# Fitting a nanobody to a charged helix-and-strand surface

How does a binder grip a surface where greasy side chains lie among arginines and lysines? It has to cover the nonpolar patches without stranding a charge, and it has to replace the hydrogen bonds that an exposed strand makes with water. That is the problem posed by our target, a DUF5615 domain-containing protein from Nitrospirota.

The target sequence: MRLYLDEHVPVSVAPALAAHGVDCLTTLQAHNLGLSDEDQLAFAAENGRAFVTFNRKDFISLARQWQDQGRSHAGLILSRELPVPELLRRFRRFLQRHQSDDLTNQVLWLTQ

The starting nanobody: DVQLVESGGGLVNPGGSLRLSCAASGRTSSIYLMGWFRQAPGKEREFVVAIIGKLIMKDAVSLEGRFTISRDNAKNTVYLQINSLRPEDTAVYYCASVVEDASVAVDEPEDYDYWGQGTLVTVSS

Here is the predicted structure of the unmutated complex.
Amino acid sequence: MRLYLDEHVPVSVAPALAAHGVDCLTTLQAHNLGLSDEDQLAFAAENGRAFVTFNRKDFISLARQWQDQGRSHAGLILSRELPVPELLRRFRRFLQRHQSDDLTNQVLWLTQ
Amino acid sequence: DVQLVESGGGLVNPGGSLRLSCAASGRTSSIYLMGWFRQAPGKEREFVVAIIGKLIMKDAVSLEGRFTISRDNAKNTVYLQINSLRPEDTAVYYCASVVEDASVAVDEPEDYDYWGQGTLVTVSS
């Protein structure tokens, strides 16, 4: 599974998921700090990466806008801000469920 | 004003299925979003799934793809199909709506304008 992590996702998440075979790219690593929400989602989509963010309201609005335009993305994974251990626990369960899944145009929540 | 009425709850065995309905009436043309929440005894209401137009937004972790939302626009009714029921799915299931063009975090109960009275789902153990 290939992910693109928003700048507000704690820096320790990427290497922790990489230890489980997940290909993570952060906004810092991509040199994409300061891009608009739409440009961030477009970058993720062009690179075949599901986008991970805590900015639920803005990205739900953007996902609806793209759907109305017939524009595709590679998945949108939404979460509340959580402590790193809980966030990783939810991601491990998510990967067990979705390891082989095509996340194209899906909007998914890491809730408990 | 919008009124929401849930139905379809009941007692079921583990592994069973239920289809819950939420019929909307009143100013239904103002409805922006319809969602399902559930509340187990002693717990807070938790988000299950929601729909805005054709966009489906669902819980990816705790529900394991067992919950499917669908909509009948002609009847202003939203359905929640629950498959492979487990004892931990025992809860009161609530339908909720957001009216008018609002920017909401779909998983926040406080952002919803109207709520049904709930329908009880009991899964025996």

Every structure and binding outcome here comes from computation, and none has been measured. Residues are numbered sequentially along each chain, with no antibody scheme.

At the start, the binder's CDR2 lies against a target helix at I60, A63, R64 and Q67, and pairs with the target strand at V107 and W109. CDR3 reaches target R56, R80 and W109. Each step mutates the binder and compares it with the parent, our best design so far.

## M57->R, V104->L, D111->T

The binder with M57->R, V104->L and D111->T is predicted to underperform the parent by far. No reliable complex emerges. In CDR2, M57 rests on target I60 and V107, while the two CDR3 residues only graze the target. Arginine plausibly misfits that nonpolar patch, though any of the three could be responsible.

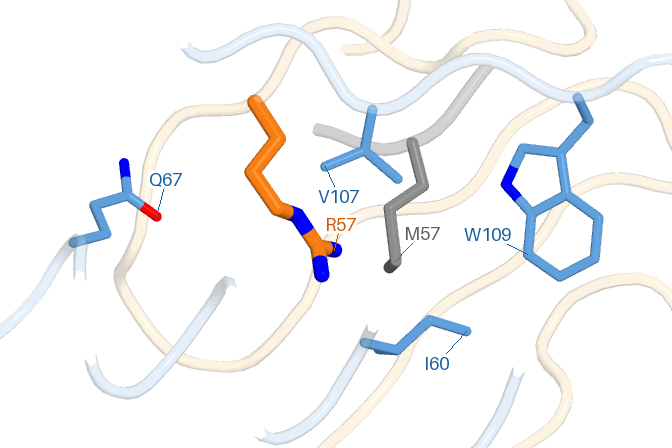
M57->R is overlaid on the parent's pose near target I60, V107 and W109, with the old side chain gray, the new one orange and the target blue. Here and below, any dashes link polar atoms that lie close in one sampled model; the description keeps to bonds found in a majority of the models.

## L55->F, D107->T

Should L55->F and D107->T be made, predicted recognition deteriorates sharply. Again the binder's placement is uncertain. In the parent, L55 of CDR2 lies along the target helix, and D107 of CDR3 forms salt bridges with target R56 and R80. A ring may crowd the helix, and threonine has no charge to offer the arginines.

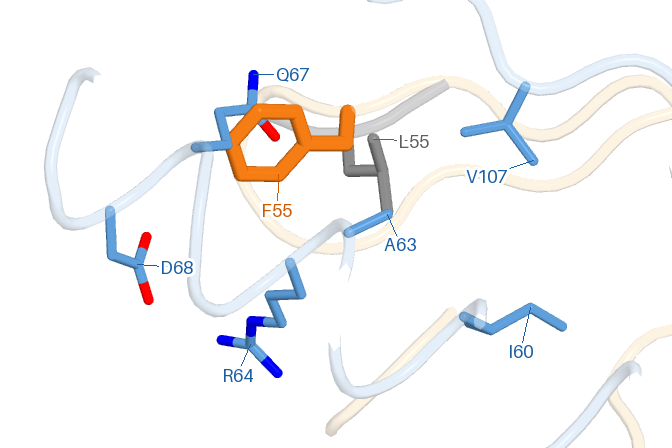
L55->F is overlaid on the parent's pose near target A63, R64 and Q67.

## Y32->D, E108->K

When introduced together, Y32->D and E108->K impair predicted binding. In CDR1, D32 exchanges packing on target R64 for a salt bridge. In CDR3, K108 puts a positive charge beside target R56 and R80, where glutamate makes salt bridges. Repulsion may outweigh the gain.

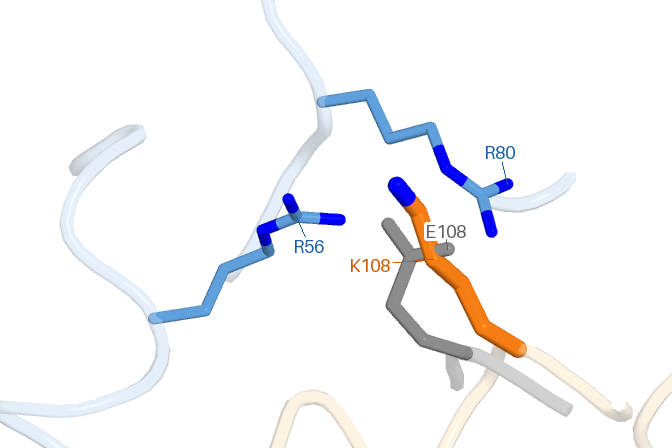
E108->K is shown with target R56 and R80.

## V106->L, E108->D

There is reason to expect that V106->L and E108->D make binding stronger. In CDR3, L106 keeps target W109 but leaves I60. The shorter D108 gives up its salt bridges, while binder D107 gains one with target R90. The loop may simply settle better this way. We carry both mutations forward.

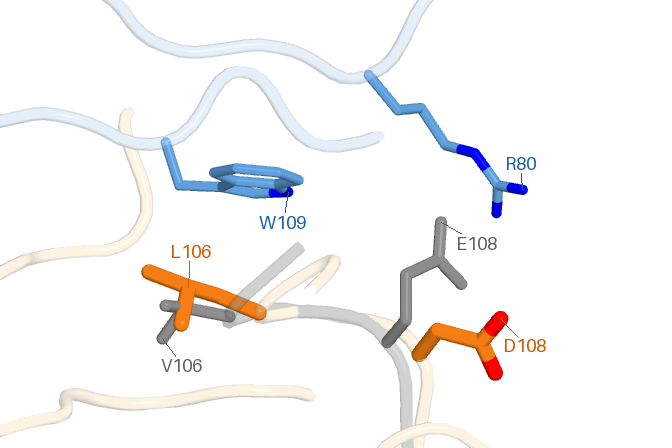
V106->L and E108->D are shown with target R80 and W109, the old binder overlaid on the new pose.

## M57->I, V104->I

The binder with M57->I and V104->I is predicted to outbind the parent by a wide margin. I57 covers the same target I60 and V107, and binder I52 now reaches I60 too. I104, replacing a glancing contact, hydrogen-bonds to target R56 through the backbone. Isoleucine is less flexible than methionine, so it may cost less to hold in place. This becomes the parent.

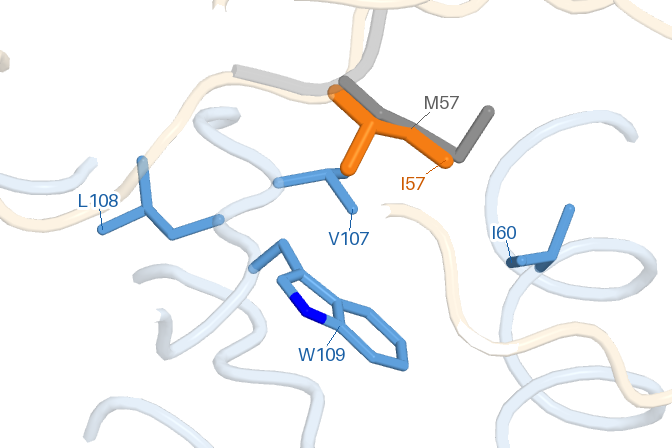
M57->I is shown with target I60, V107 and W109.

## G53->A, A102->G, S103->P

With G53->A, A102->G and S103->P, we expect recognition to deteriorate. Position 53 in CDR2 only brushes target R64, before and after, and the new CDR3 residues only brush R56 or K57. Binder L55 loses its backbone hydrogen bond to target Q67. Changing glycines and prolines alters backbone freedom, so loop shape may be at issue.

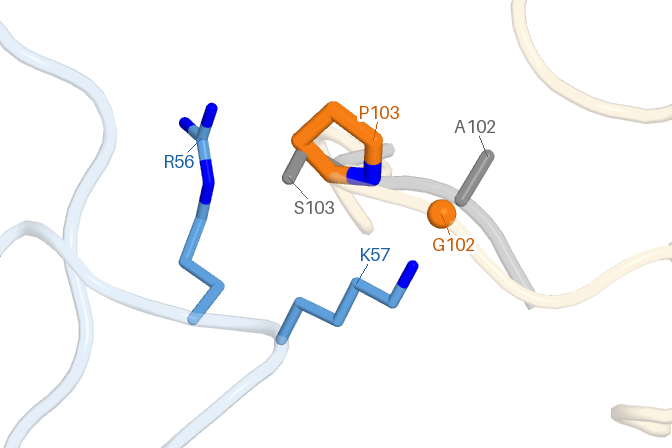
S103->P and A102->G are shown with target R56 and K57.

## D59->L, A105->K

Introducing D59->L and A105->K severely impairs predicted binding. No dependable pose remains. Leucine's side chain cannot reproduce the hydrogen bond from D59, in CDR2, to target T111. Lysine adds length and charge in CDR3 where alanine sits against target W109, on an already positive surface.

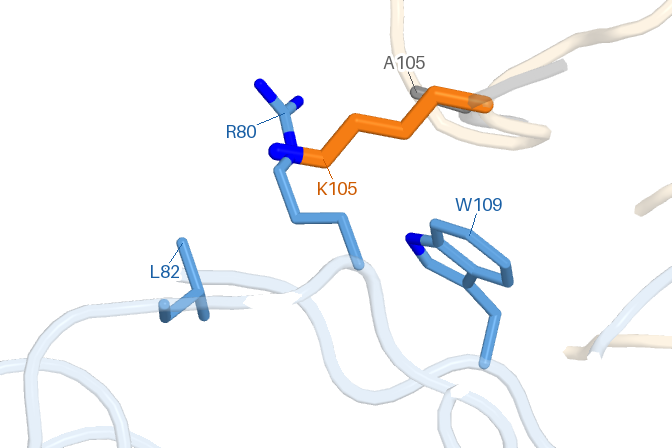
A105->K is overlaid on the parent's pose near target R80, L82 and W109.

## I57->T, S103->L, D107->Y

We have reason to expect that I57->T, S103->L and D107->Y make binding much weaker. The complex cannot be placed with confidence. S103 has little contact to lose, but threonine brings a hydroxyl to target I60 and V107, and tyrosine cannot replace D107's salt bridges to target R80 and R90.

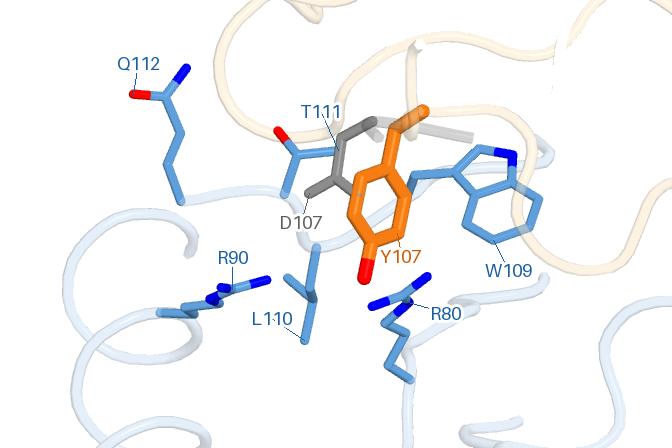
D107->Y is shown with target R80, R90 and W109.

## D59->G, S103->P, E110->S

The binder with D59->G, S103->P and E110->S outbinds the parent in prediction. G59 surrenders the hydrogen bond to target T111, and position 110 makes no lasting contact either way. P103 gains a backbone hydrogen bond to target R56, and framework L63 now meets target F94. Notice that this proline also appeared in a losing combination, so its company seems to matter. We keep all three.

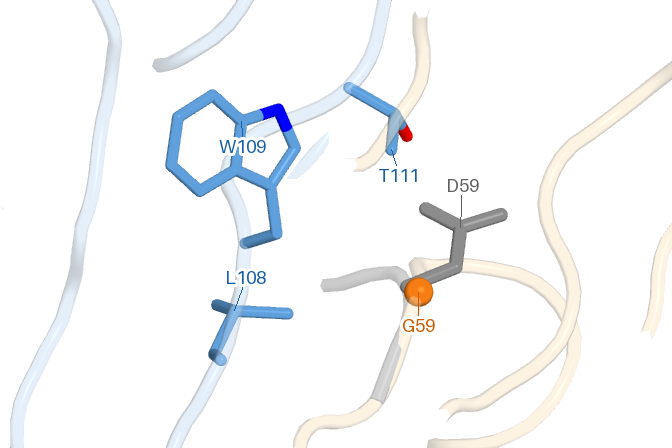
D59->G is shown with target L108, W109 and T111.

## I56->F, I104->T, D107->W

Should I56->F, I104->T and D107->W be made, predicted recognition falls steeply. We get no trustworthy pose. In the parent, I56 of CDR2 skims target V107, I104 bonds to target R56, and D107 holds target R90 and W109. Tryptophan removes the charge and adds considerable bulk, which is one plausible cause.

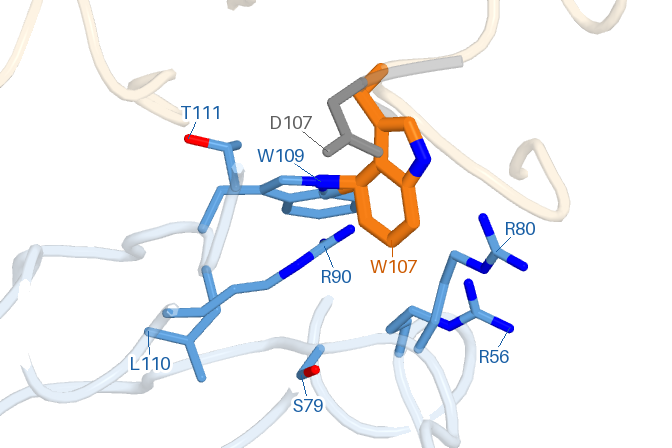
D107->W is shown with target R80, R90 and W109.

## L106->I, D107->A

In this binder, L106->I and D107->A impair modelled binding. I106 keeps target W109 and adds I60. A107 still touches W109, but loses the hydrogen bond to it and the salt bridge to target R90. The extra packing apparently cannot replace those polar contacts.

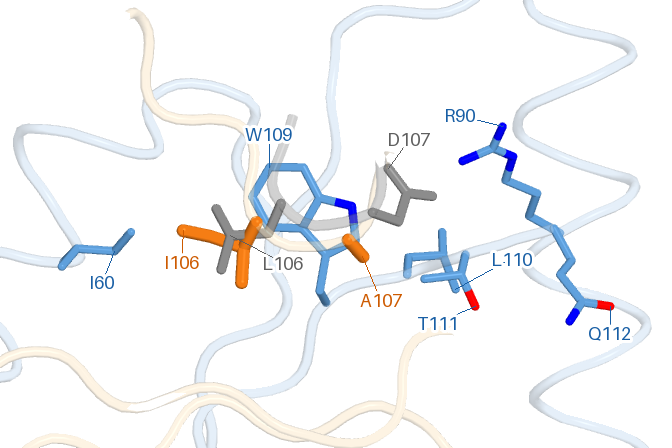
D107->A and L106->I are shown with target I60, R90 and W109.

## G59->N, D101->F

There is reason to expect that G59->N and D101->F weaken binding. N59 settles against target T111, which glycine hardly reaches, but binder L63 leaves target F94, H98 and L108 as binder A60 moves in. In CDR3, F101 loses the salt bridge to target K57 and finds no steady replacement. Either shift could be the cost.

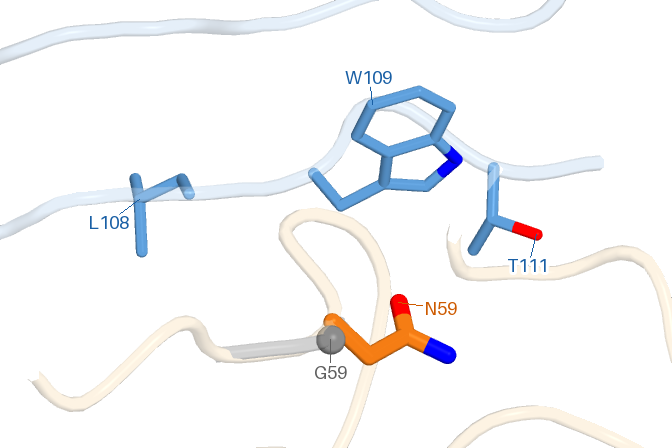
G59->N is shown with target L108, W109 and T111.

## I52->L, I57->F

The binder with I52->L and I57->F is predicted to fall far short of the parent. Its pose is unresolved. Both CDR2 isoleucines meet target I60, with I52 also on R64 and I57 on V107. The replacements stay nonpolar, which suggests that shape matters here too.

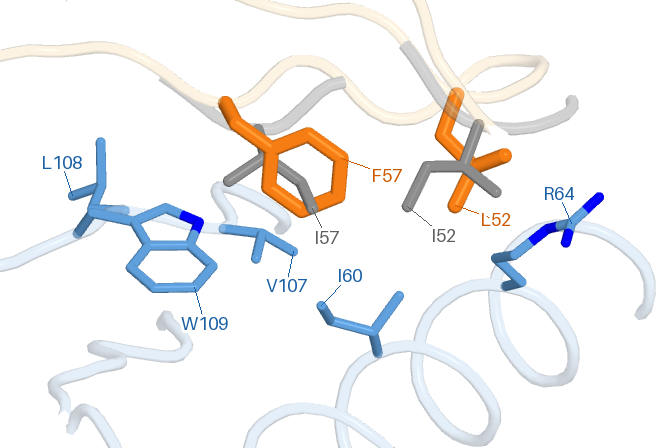
I57->F and I52->L are shown with target I60, R64 and V107.

## I56->W, I57->M

If we make I56->W and I57->M, predicted recognition deteriorates greatly. W56 still only skims target V107, and M57 retains I60 and V107. Elsewhere, binder I52 loses target I60, and framework E64 loses its salt bridge to target R97. The result fits a preference for isoleucine at 57, although the tryptophan may contribute.

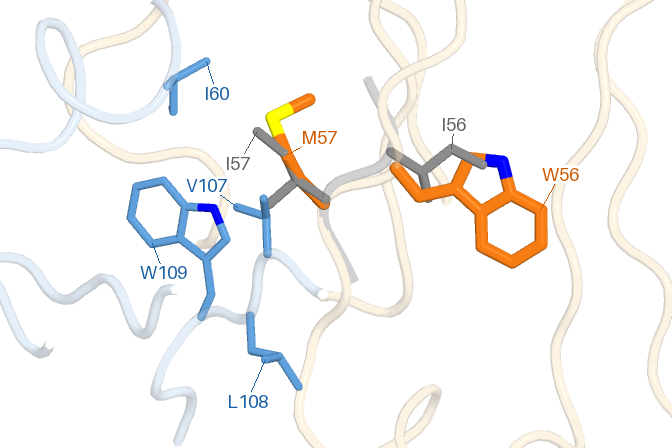
I57->M and I56->W are shown with target I60, V107 and W109.

## P103->A, L106->I

When introduced together, P103->A and L106->I have little effect on predicted binding. A103 loses the backbone hydrogen bond to target R56, and I106 stays on target W109. This tolerance points toward D107->A as the cause of the earlier loss involving I106. The parent stays.

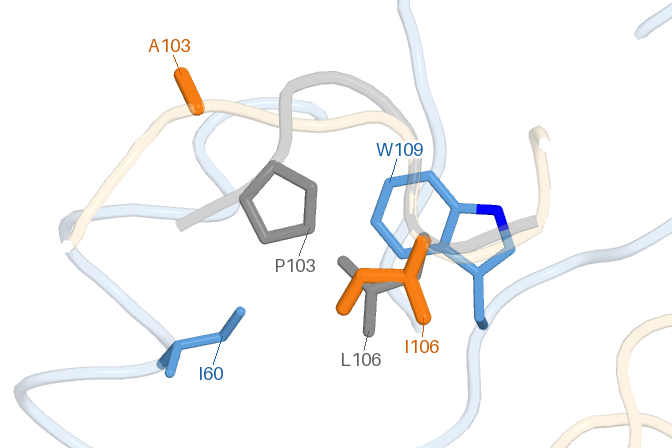
L106->I and P103->A are shown with target I60 and W109.

## K54->E, L55->Y, K58->M

We expect K54->E, L55->Y and K58->M to make binding far weaker. Both E54 and Y55 lose backbone hydrogen bonds to target Q67, and Y55 trades target I60 for Q67 and V107. M58 preserves the strand pairing but loses the hydrogen bond to target Q106. CDR2 seems to sit less well on the helix.

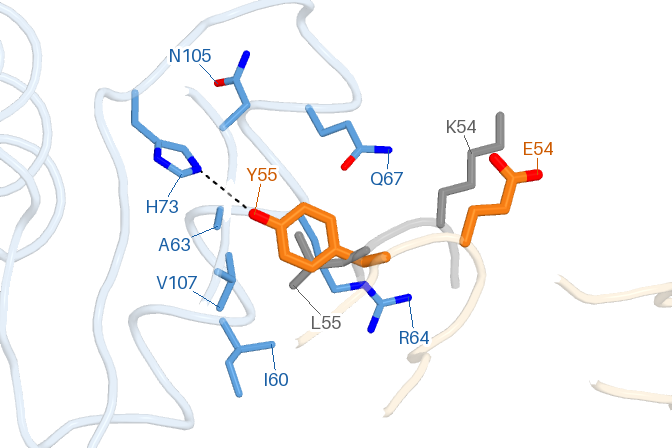
L55->Y and K54->E are shown with target I60, A63, R64 and Q67.

## M57->I, D59->G, S103->P, V104->I, V106->L, E108->D and E110->S together

These mutations give our best design, with a confidently modelled interface and far better predicted binding than the start.

Its sequence: DVQLVESGGGLVNPGGSLRLSCAASGRTSSIYLMGWFRQAPGKEREFVVAIIGKLIIKGAVSLEGRFTISRDNAKNTVYLQINSLRPEDTAVYYCASVVEDAPIALDDPSDYDYWGQGTLVTVSS

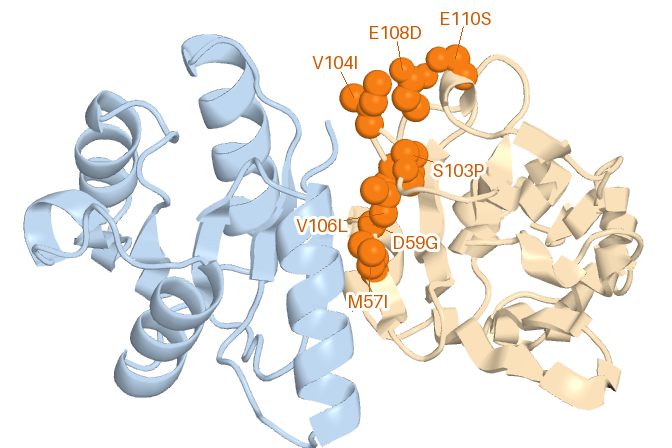
The whole complex is shown with the target pale blue, the binder pale orange and the mutated side chains as orange spheres.

So what does this target want? Mutations always come in groups, so the preferences are inferences. The predictions favor aliphatic side chains around target I60: binder I52, L55 and I57. They favor keeping binder K58 paired with the target strand, and the backbone bonds from K54 and L55 to target Q67.

Around that core, they favor acids facing the target's positive charges: binder D107 with R90, D101 with K57 and E64 with R97. Leucine or isoleucine at binder 106 covers target W109, and I104 bonds to target R56. Glycine at binder 59 accompanies L63 packing against target F94.

The predictions disfavor combinations that put aromatic rings at binder 55 to 57, polar side chains at 57, or lysine at 105 or 108. And every combination that removes the aspartate at binder 107 is predicted to bind less well.